Researcher: The target is a polymerase beta nucleotidyltransferase domain-containing protein from candidate-phyla bacteria, possibly just one domain of it, and the binder is a nanobody.

Target sequence: MSKADVKKIVKKYAKNLHKSDFPFSAIYLFGSHVTGKARKWSDIDVAVISNKLKGNKEKNILRLWQLRRDIDTRIEPLGFTVREFQNDEDPMVYEIRKTGIRIM

Starting design: EVQLVESGGGLVQPGGSLRLSCAASGFYFNYYFMSWVRQAPGKGLEWVATIFPRGKDTDYVDSVKGRFTISRDNAKKSLYLQMNSLRAEDTAVYYCAKGEYTEDDSASRGQGTLVTVSS

Co-folded model of the target and the binder:
């Protein structure tokens, strides 16, 4: 699967979040599809930056996983508030900021 | 790269217990749901249990509720499945998986560990 195909899938996911009243400030693609280390069953790692995650974070992250089901089950979303995504001391945030591609 | 290594399977009599372990590496374990799935001989994958990133919330397939307990140790990057009151129908290869499960999920999983429940 090409990087262009993965970007199309992530854009469909972003449209589904919008339709489902899940607001977001940004969506990043990261992980093996960005670094070129993707294997044939590789996950589509997506970071969703949204202040909706200020309330009941684990429940809202579960909602992000539910909303992938109609798009592509390889999508593996992580969620961060805007403030959390500014914290460069978080190793996941650092990786996404350094190597990720902003899709939305 | 994501690596998941299952262990702890074996042969056990009905009513017995086993504890499965999964060692994870190559990703930030603490950020992800983790799941156990199983495959009985000649069958497809069946979801067994999922645990939330902080380890407080869990979910199970109905057939194992009250008998199986999923747990995680985020410091050790390890996932566990305590299986009690085992039945013949629990015979399967058990896989550790990254993420929330659906039965269509082809997400990363390890090589599996065989559990055989036989008289």
């Amino acid at each position: 699967m090409s990087k262009a195909d993965v970007k199309k899938i992530v854009k469909k996911y972003a449209k589904n979040l919008h339709k489902s009243d899940f607001p977001f400030s940004a969506i990043y693609l990261f992980g093996s599809h960005v670094t070129g280390k993707a294997r044939k069953w590789s996950d589509i790692d997506v970071a969703v930056i949204s202040n909706k995650l200020k309330g009941n974070k684990e429940k809202n992250i579960l909602r992000l996983w539910q909303l992938r089901r109609d798009i592509d089950t390889r999508i593996e979303p992580l969620g961060f508030t805007v403030r959390e995504f500014q914290n460069d001391e978080d190793p996941m945030v650092y990786e996404i900021r350094k190597t990720g591609i902003r899709i939305m | 790269e994501v690596q998941l290594v299952e262990s702890g399977g074996g042969l056990v009599q009905p009513g017995g217990s086993l504890r499965l372990s999964c060692a994870a590496s190559g990703f930030y374990f603490n950020y992800y749901f983790m799941s156990w799935v199983r495959q009985a001989p000649g069958k497809g994958l069946e979801w067994v249990a999922t645990i939330f990133p902080r380890g407080k919330d869990t979910d199970y397939v109905d057939s194992v509720k009250g008998r199986f307990t999923i747990s995680r140790d985020n410091a050790k990057k390890s996932l566990y499945l305590q299986m009690n009151s085992l039945r013949a129908e629990d015979t399967a290869v058990y896989y550790c998986a990254k993420g929330e499960y659906t039965e269509d999920d082809s997400a990363s999983r390890g090589q599996g560990t065989l559990v055989t429940v036989s008289s």

How does the starting design sit on the target?

Modeller: It has no reliably predicted position, so none of its contacts can be trusted. All the structures and changes in binding we discuss come from computation, not from measurement. Residues are numbered sequentially along each chain, with no antibody scheme.

Researcher: What does Phe52Ala, in the binder's CDR2 loop, do?

Modeller: Predicted binding is reduced relative to the start. The replacement trades an aromatic ring for a methyl group, but neither version settles convincingly on the target, so no particular contact accounts for the loss.

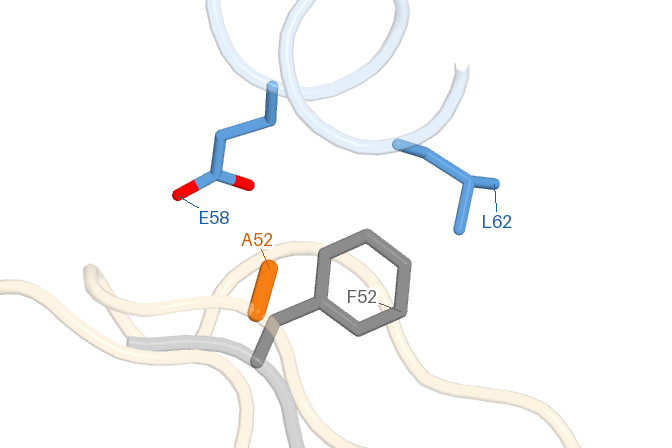
Phe52Ala, with the old side chain in gray, the new one in orange, and target Glu58 and Leu62 in blue. Throughout, dashed lines are the polar contacts of just the one model drawn; the text follows the consensus of the predictions, so the two can differ.

Researcher: And Asp57Leu, in the same loop?

Modeller: This mutant is disfavored by the calculation. A negative charge gives way to a hydrophobic side chain of similar shape, and the binder's placement remains uncertain. The start is still the best design so far.

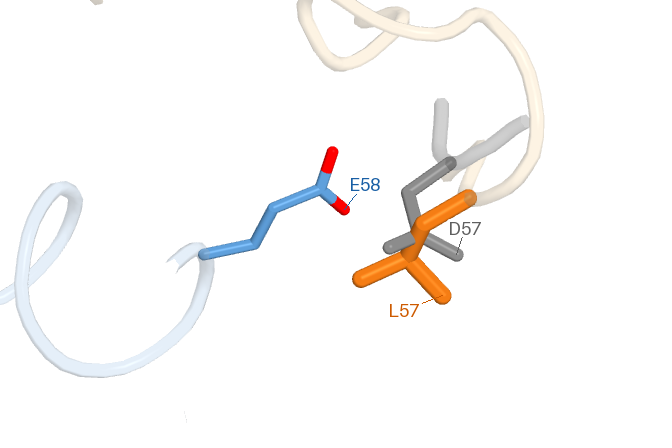
Asp57Leu on the binder, shown with target Glu58.

Researcher: How does Tyr32Glu, in CDR1, fare?

Modeller: It is predicted to bind more weakly than the start. Glutamate removes an aromatic surface and adds a charge that is costly to bury, though without a dependable pose I cannot say whether either matters.

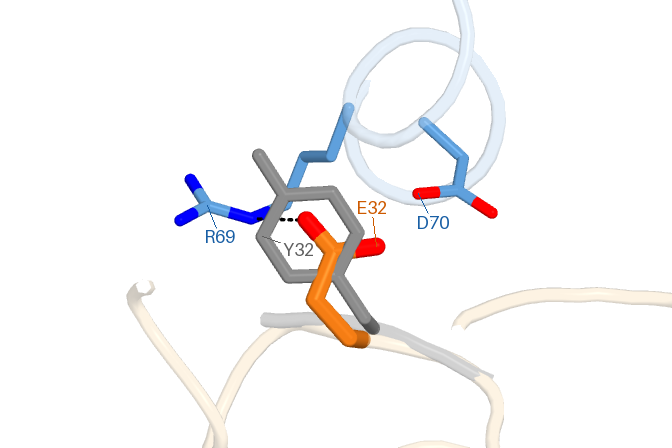
Tyr32Glu with target Arg69 and Asp70, the old binder laid onto the new pose.

Researcher: What about Gly99Leu, in CDR3?

Modeller: That replacement is predicted to diminish binding. Leucine adds bulk and restricts the backbone more than glycine does, which could alter the loop, but the modelled complex is too uncertain to show a cause.

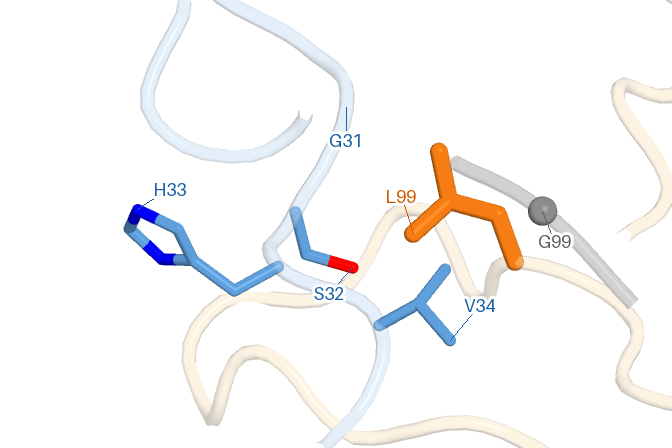
Gly99Leu with target Gly31, Ser32, His33 and Val34, the old binder superimposed on the new pose.

Researcher: And Gly99Ile?

Modeller: The calculation disfavors it too, and again gives no trustworthy placement. Both large hydrophobic residues fall below glycine, which may mean that the loop needs something small or flexible here. Gly99 stays.

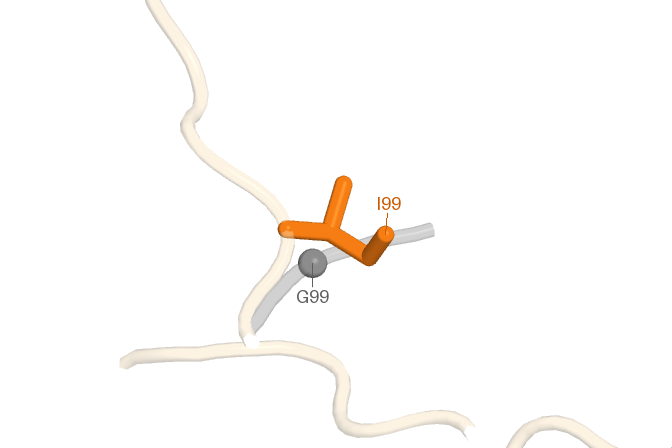
Gly99Ile, with the old binder laid onto the new pose and no target residue close enough to draw.

Researcher: Back in CDR1, what happens with Tyr31Leu?

Modeller: It is predicted to destabilize the complex relative to the start. Leucine keeps hydrophobic character but gives up the flat ring and the hydroxyl. Its partners on the target cannot be reliably assigned.

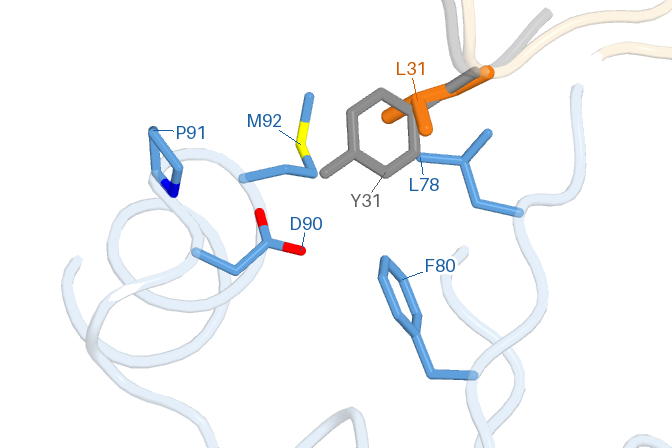
Tyr31Leu, shown with target Leu78, Phe80, Asp90, Pro91 and Met92.

Researcher: What does Tyr31Arg give?

Modeller: Predicted binding is reduced here as well. Arginine is long, flexible and positively charged, and the pose stays unresolved. Since neither leucine nor arginine matches tyrosine, its combination of ring and polar tip may matter.

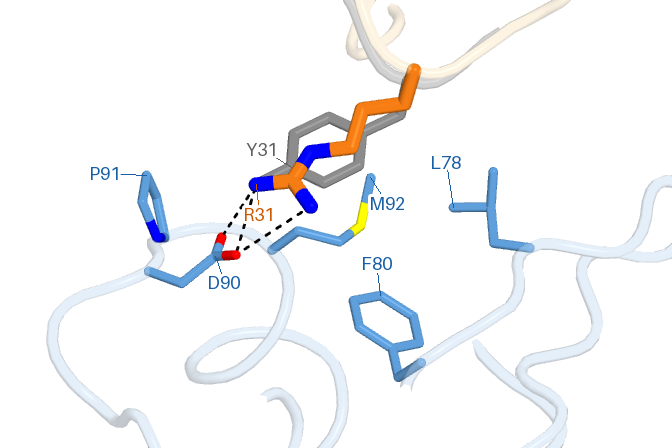
Tyr31Arg, shown with target Leu78, Phe80, Asp90, Pro91 and Met92.

Researcher: How about Phe52Trp, in CDR2?

Modeller: The mutant is predicted to bind more weakly than the start. Tryptophan keeps the position aromatic while enlarging it, but it brings no well-defined interface from which to read a reason.

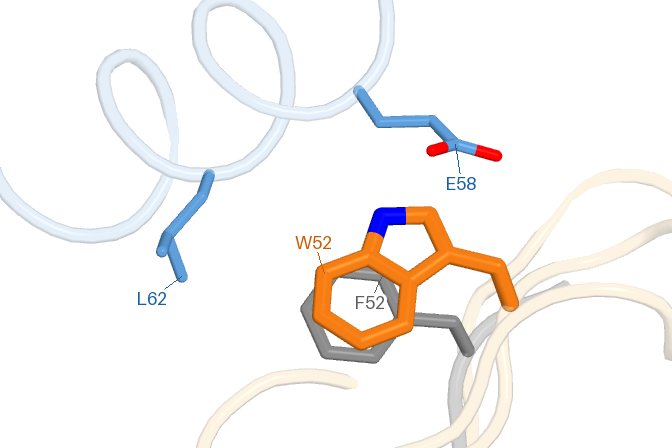
Phe52Trp on the binder, with target Glu58 and Leu62.

Researcher: And Phe52Lys?

Modeller: It is disfavored by the calculation. A flexible, charged chain replaces the ring, and where the binder sits is still in doubt. The unchanged start remains the best design so far.

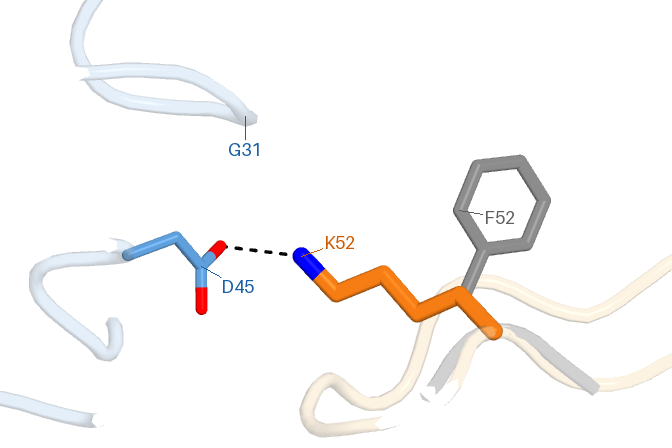
Phe52Lys with target Gly31 and Asp45, the old binder overlaid on the new pose.

Researcher: What does Phe33Pro, in CDR1, do?

Modeller: Predicted binding is improved. The binder now takes a credible pose, with Pro33 resting against Trp65 on a target helix. Proline's ring often packs well on aromatic side chains, and it also restricts the backbone, so it may both fit the tryptophan and hold CDR1 in a useful shape. Removing phenylalanine's bulk could contribute too. This mutant becomes the best design so far.

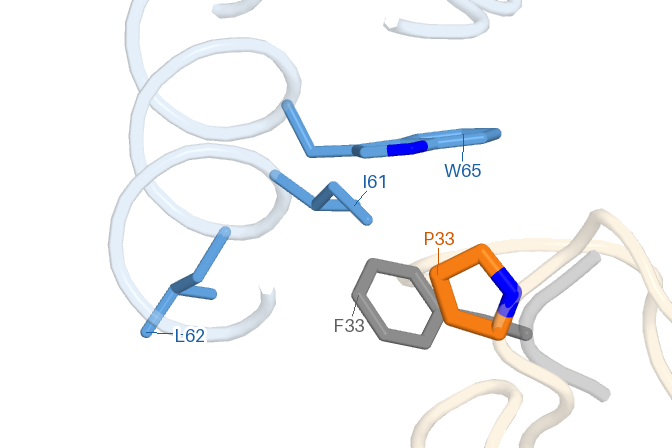
Phe33Pro, shown with target Ile61, Leu62 and Trp65.

Researcher: With Pro33 in place, what does Asp57Leu do?

Modeller: It is predicted to boost binding greatly. Binder Asp57 lies against target Glu58, putting like charges close together. Leucine removes that repulsion, packs against both Glu58 and Leu62, and hydrogen-bonds to Glu58 through its backbone.

The rest of CDR2 engages further: binder Phe52 gains contact with target Ile61, binder Arg54 with target Lys57, and the backbone of binder Lys56 hydrogen-bonds to Glu58. Binder Tyr31 loses its packing against target Asp90. The same replacement is disfavored in the starting design, so its benefit probably depends on the pose that comes with Pro33. Both replacements are carried forward.

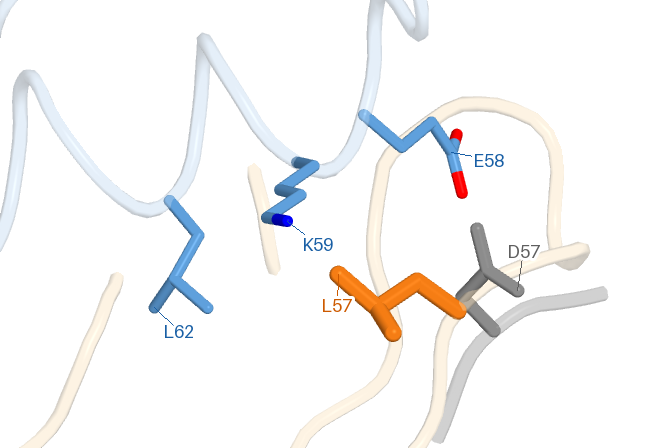
Asp57Leu, shown with target Glu58, Lys59 and Leu62.

Researcher: How does Tyr32Ile fare on that design?

Modeller: This mutant is predicted to bind more weakly. Binder Tyr32 lies against Leu78 on a target strand, whereas isoleucine touches Trp65 and Glu76. Binder Tyr28 leaves target Pro91 to pack against Phe30 and hydrogen-bond to Glu95. Binder Arg54 gains a salt bridge to target Glu84, while binder Glu100 loses its bridge to target Arg68. Changes across all the CDRs suggest that the tyrosine helps set how the binder sits, and the new contacts apparently do not compensate. Tyr32 is kept.

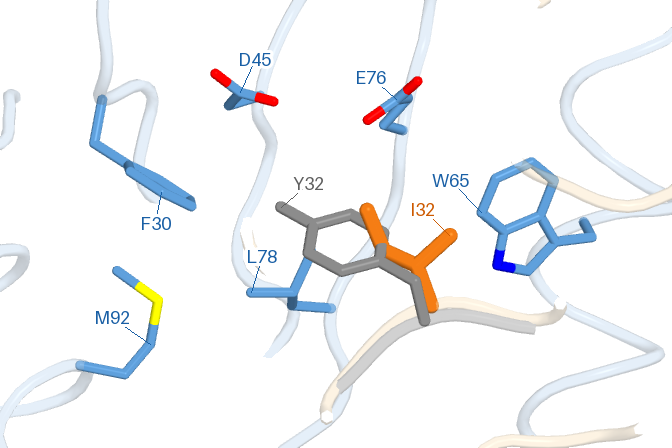
Tyr32Ile, shown with target Phe30, Asp45, Trp65, Glu76, Leu78 and Met92.

Researcher: What about Arg54Ser, in CDR2?

Modeller: It is predicted to destabilize the complex. Arg54 packs against target Lys57 and Glu58, despite sharing the lysine's charge, and its backbone hydrogen-bonds to Glu58. Serine removes the charge conflict, keeps the backbone bond and adds a hydrogen bond of its own to Glu58, while binder Tyr31 regains packing against target Asp90.

However, the arginine's packing disappears, as do the backbone bonds from binder Lys56 and Leu57 to Glu58. The loop's overall hold on that glutamate seems to be worth more than the local gain, so Arg54 stays.

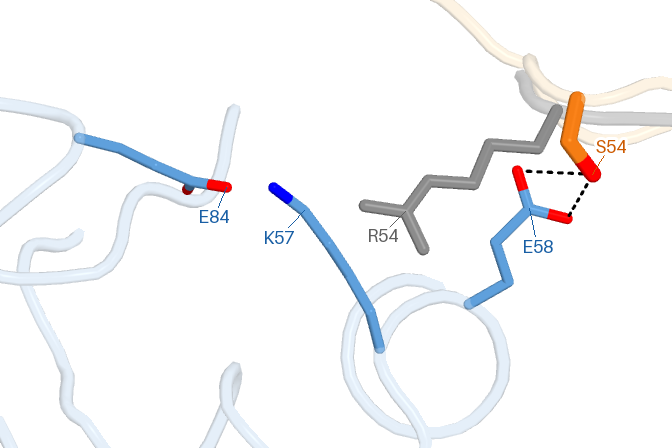
Arg54Ser, shown with target Lys57, Glu58 and Glu84.

Researcher: What happens with Tyr31Ala?

Modeller: Predicted binding is sharply reduced. Tyr31 covers a hydrophobic patch of target Leu78, Phe80 and Met92, and hydrogen-bonds to Asp90. Alanine only grazes Leu78. Binder Tyr28 also loses contact with target Pro91, and binder Phe52 with target Glu58. A nonpolar patch with an acidic edge appears well suited to tyrosine, consistent with leucine and arginine also falling short in the starting design. The tyrosine is retained.

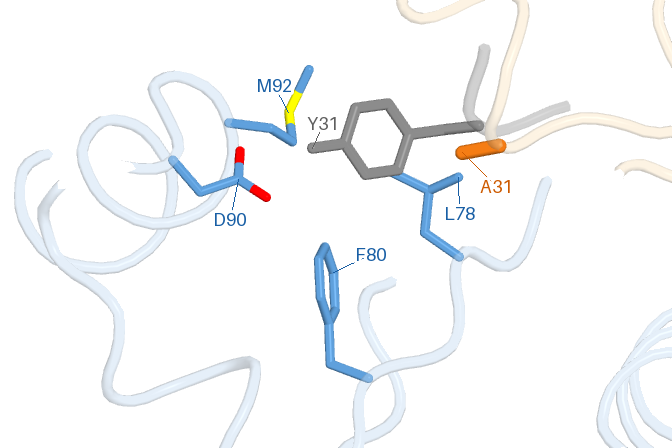
Tyr31Ala, shown with target Leu78, Phe80, Asp90 and Met92.

Researcher: And Lys98Gly, at the base of CDR3?

Modeller: The calculation strongly disfavors it. Lys98 forms salt bridges with target Asp43 and Glu76, and with glycine the binder no longer has a reliable placement. The positive charge probably anchors CDR3 to this acidic spot, although glycine might also loosen the loop, and this mutant cannot separate the effects. The best design so far keeps Lys98.

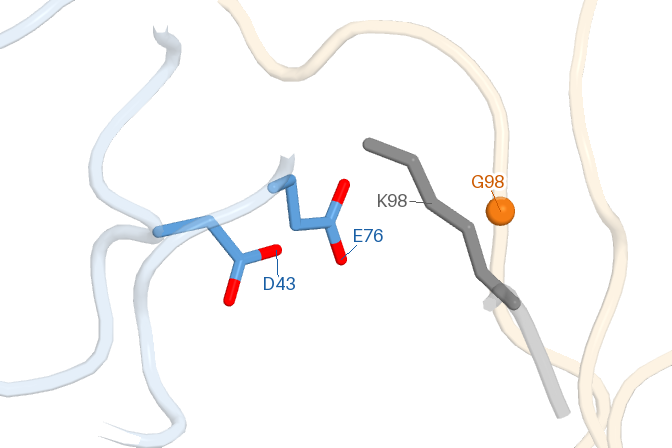
Lys98Gly, shown with target Asp43 and Glu76.

Researcher: What does Phe52Ala do alongside Pro33 and Leu57?

Modeller: Here it is predicted to stabilize the complex, and it is kept. Phenylalanine contacts target Glu58, Ile61 and Leu62, and alanine retains Glu58 and Leu62. Binder Pro33 now reaches Leu62 too, the backbone of binder Gly55 hydrogen-bonds to Glu58, and binder Lys56 packs against that glutamate. In exchange, binder Tyr31 loses contact with target Leu78, binder Arg54 no longer packs against target Lys57, and binder Leu57 loses its backbone bond to Glu58.

A smaller side chain may let the loops settle more snugly around the helix. Since alanine is disfavored in the starting design, that advantage seems to require Pro33, Leu57 or both.

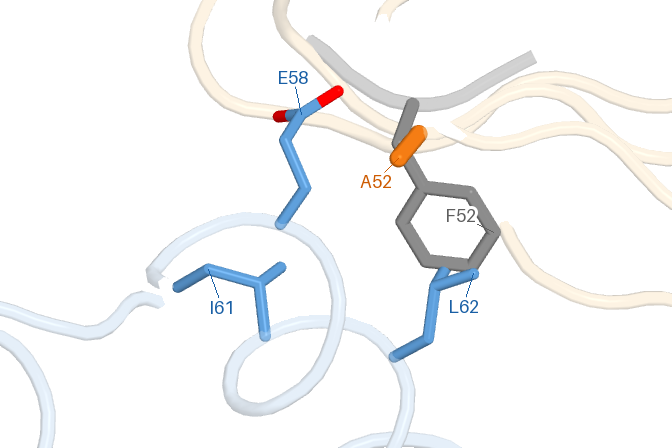
Phe52Ala, shown with target Glu58, Ile61 and Leu62.

Researcher: Which design comes out best overall?

Modeller: Phe33Pro/Phe52Ala/Asp57Leu. It is predicted to bind far more tightly than the start, and its interface is modelled with confidence.

Its sequence: EVQLVESGGGLVQPGGSLRLSCAASGFYFNYYPMSWVRQAPGKGLEWVATIAPRGKLTDYVDSVKGRFTISRDNAKKSLYLQMNSLRAEDTAVYYCAKGEYTEDDSASRGQGTLVTVSS

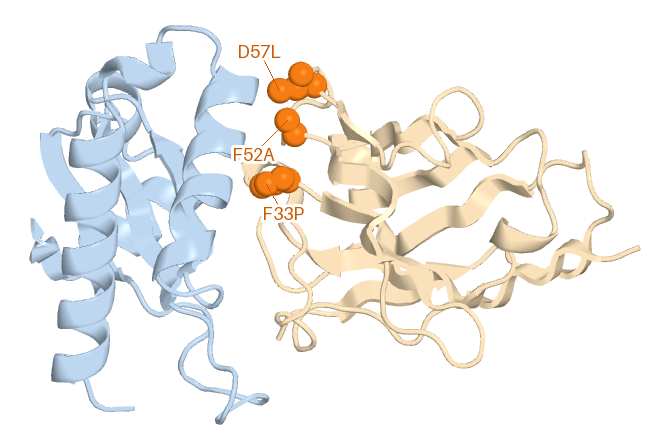
The whole complex, with the target in pale blue, the binder in pale orange and the Phe33Pro/Phe52Ala/Asp57Leu side chains as orange spheres.

Researcher: What does this target want from a binder?

Modeller: Along the target helix bearing Glu58, Ile61, Leu62 and Trp65, the predictions favor nonpolar, nonaromatic binder residues: proline at 33, then leucine at 57 and, with those present, a small alanine at 52. Binder Pro53 covers Ile61, while the backbone of Arg54, Gly55 and Lys56 hydrogen-bonds to Glu58.

In CDR1 they also favor tyrosines at 31 and 32. Tyr31 meets target Phe80, Met92 and Asp90, and Tyr32 meets target Trp65 and Leu78. In CDR3 they favor a positive Lys98 paired with target Glu76. Binder Tyr28 packs against target Pro91 and Met92, and binder Glu100 forms a salt bridge with target Arg69, though no mutant tests either position.

The predictions argue against an acidic residue facing target Glu58 once the binder is seated, against removing the ring at binder position 31 or 32 or the lysine at 98, and against replacements such as Arg54Ser that cost CDR2 much of its backbone bonding. Bulky residues at 99 are disfavored too, though that evidence comes only from designs whose placement is uncertain, and positions 52 and 57 show that such preferences can reverse once the pose is defined.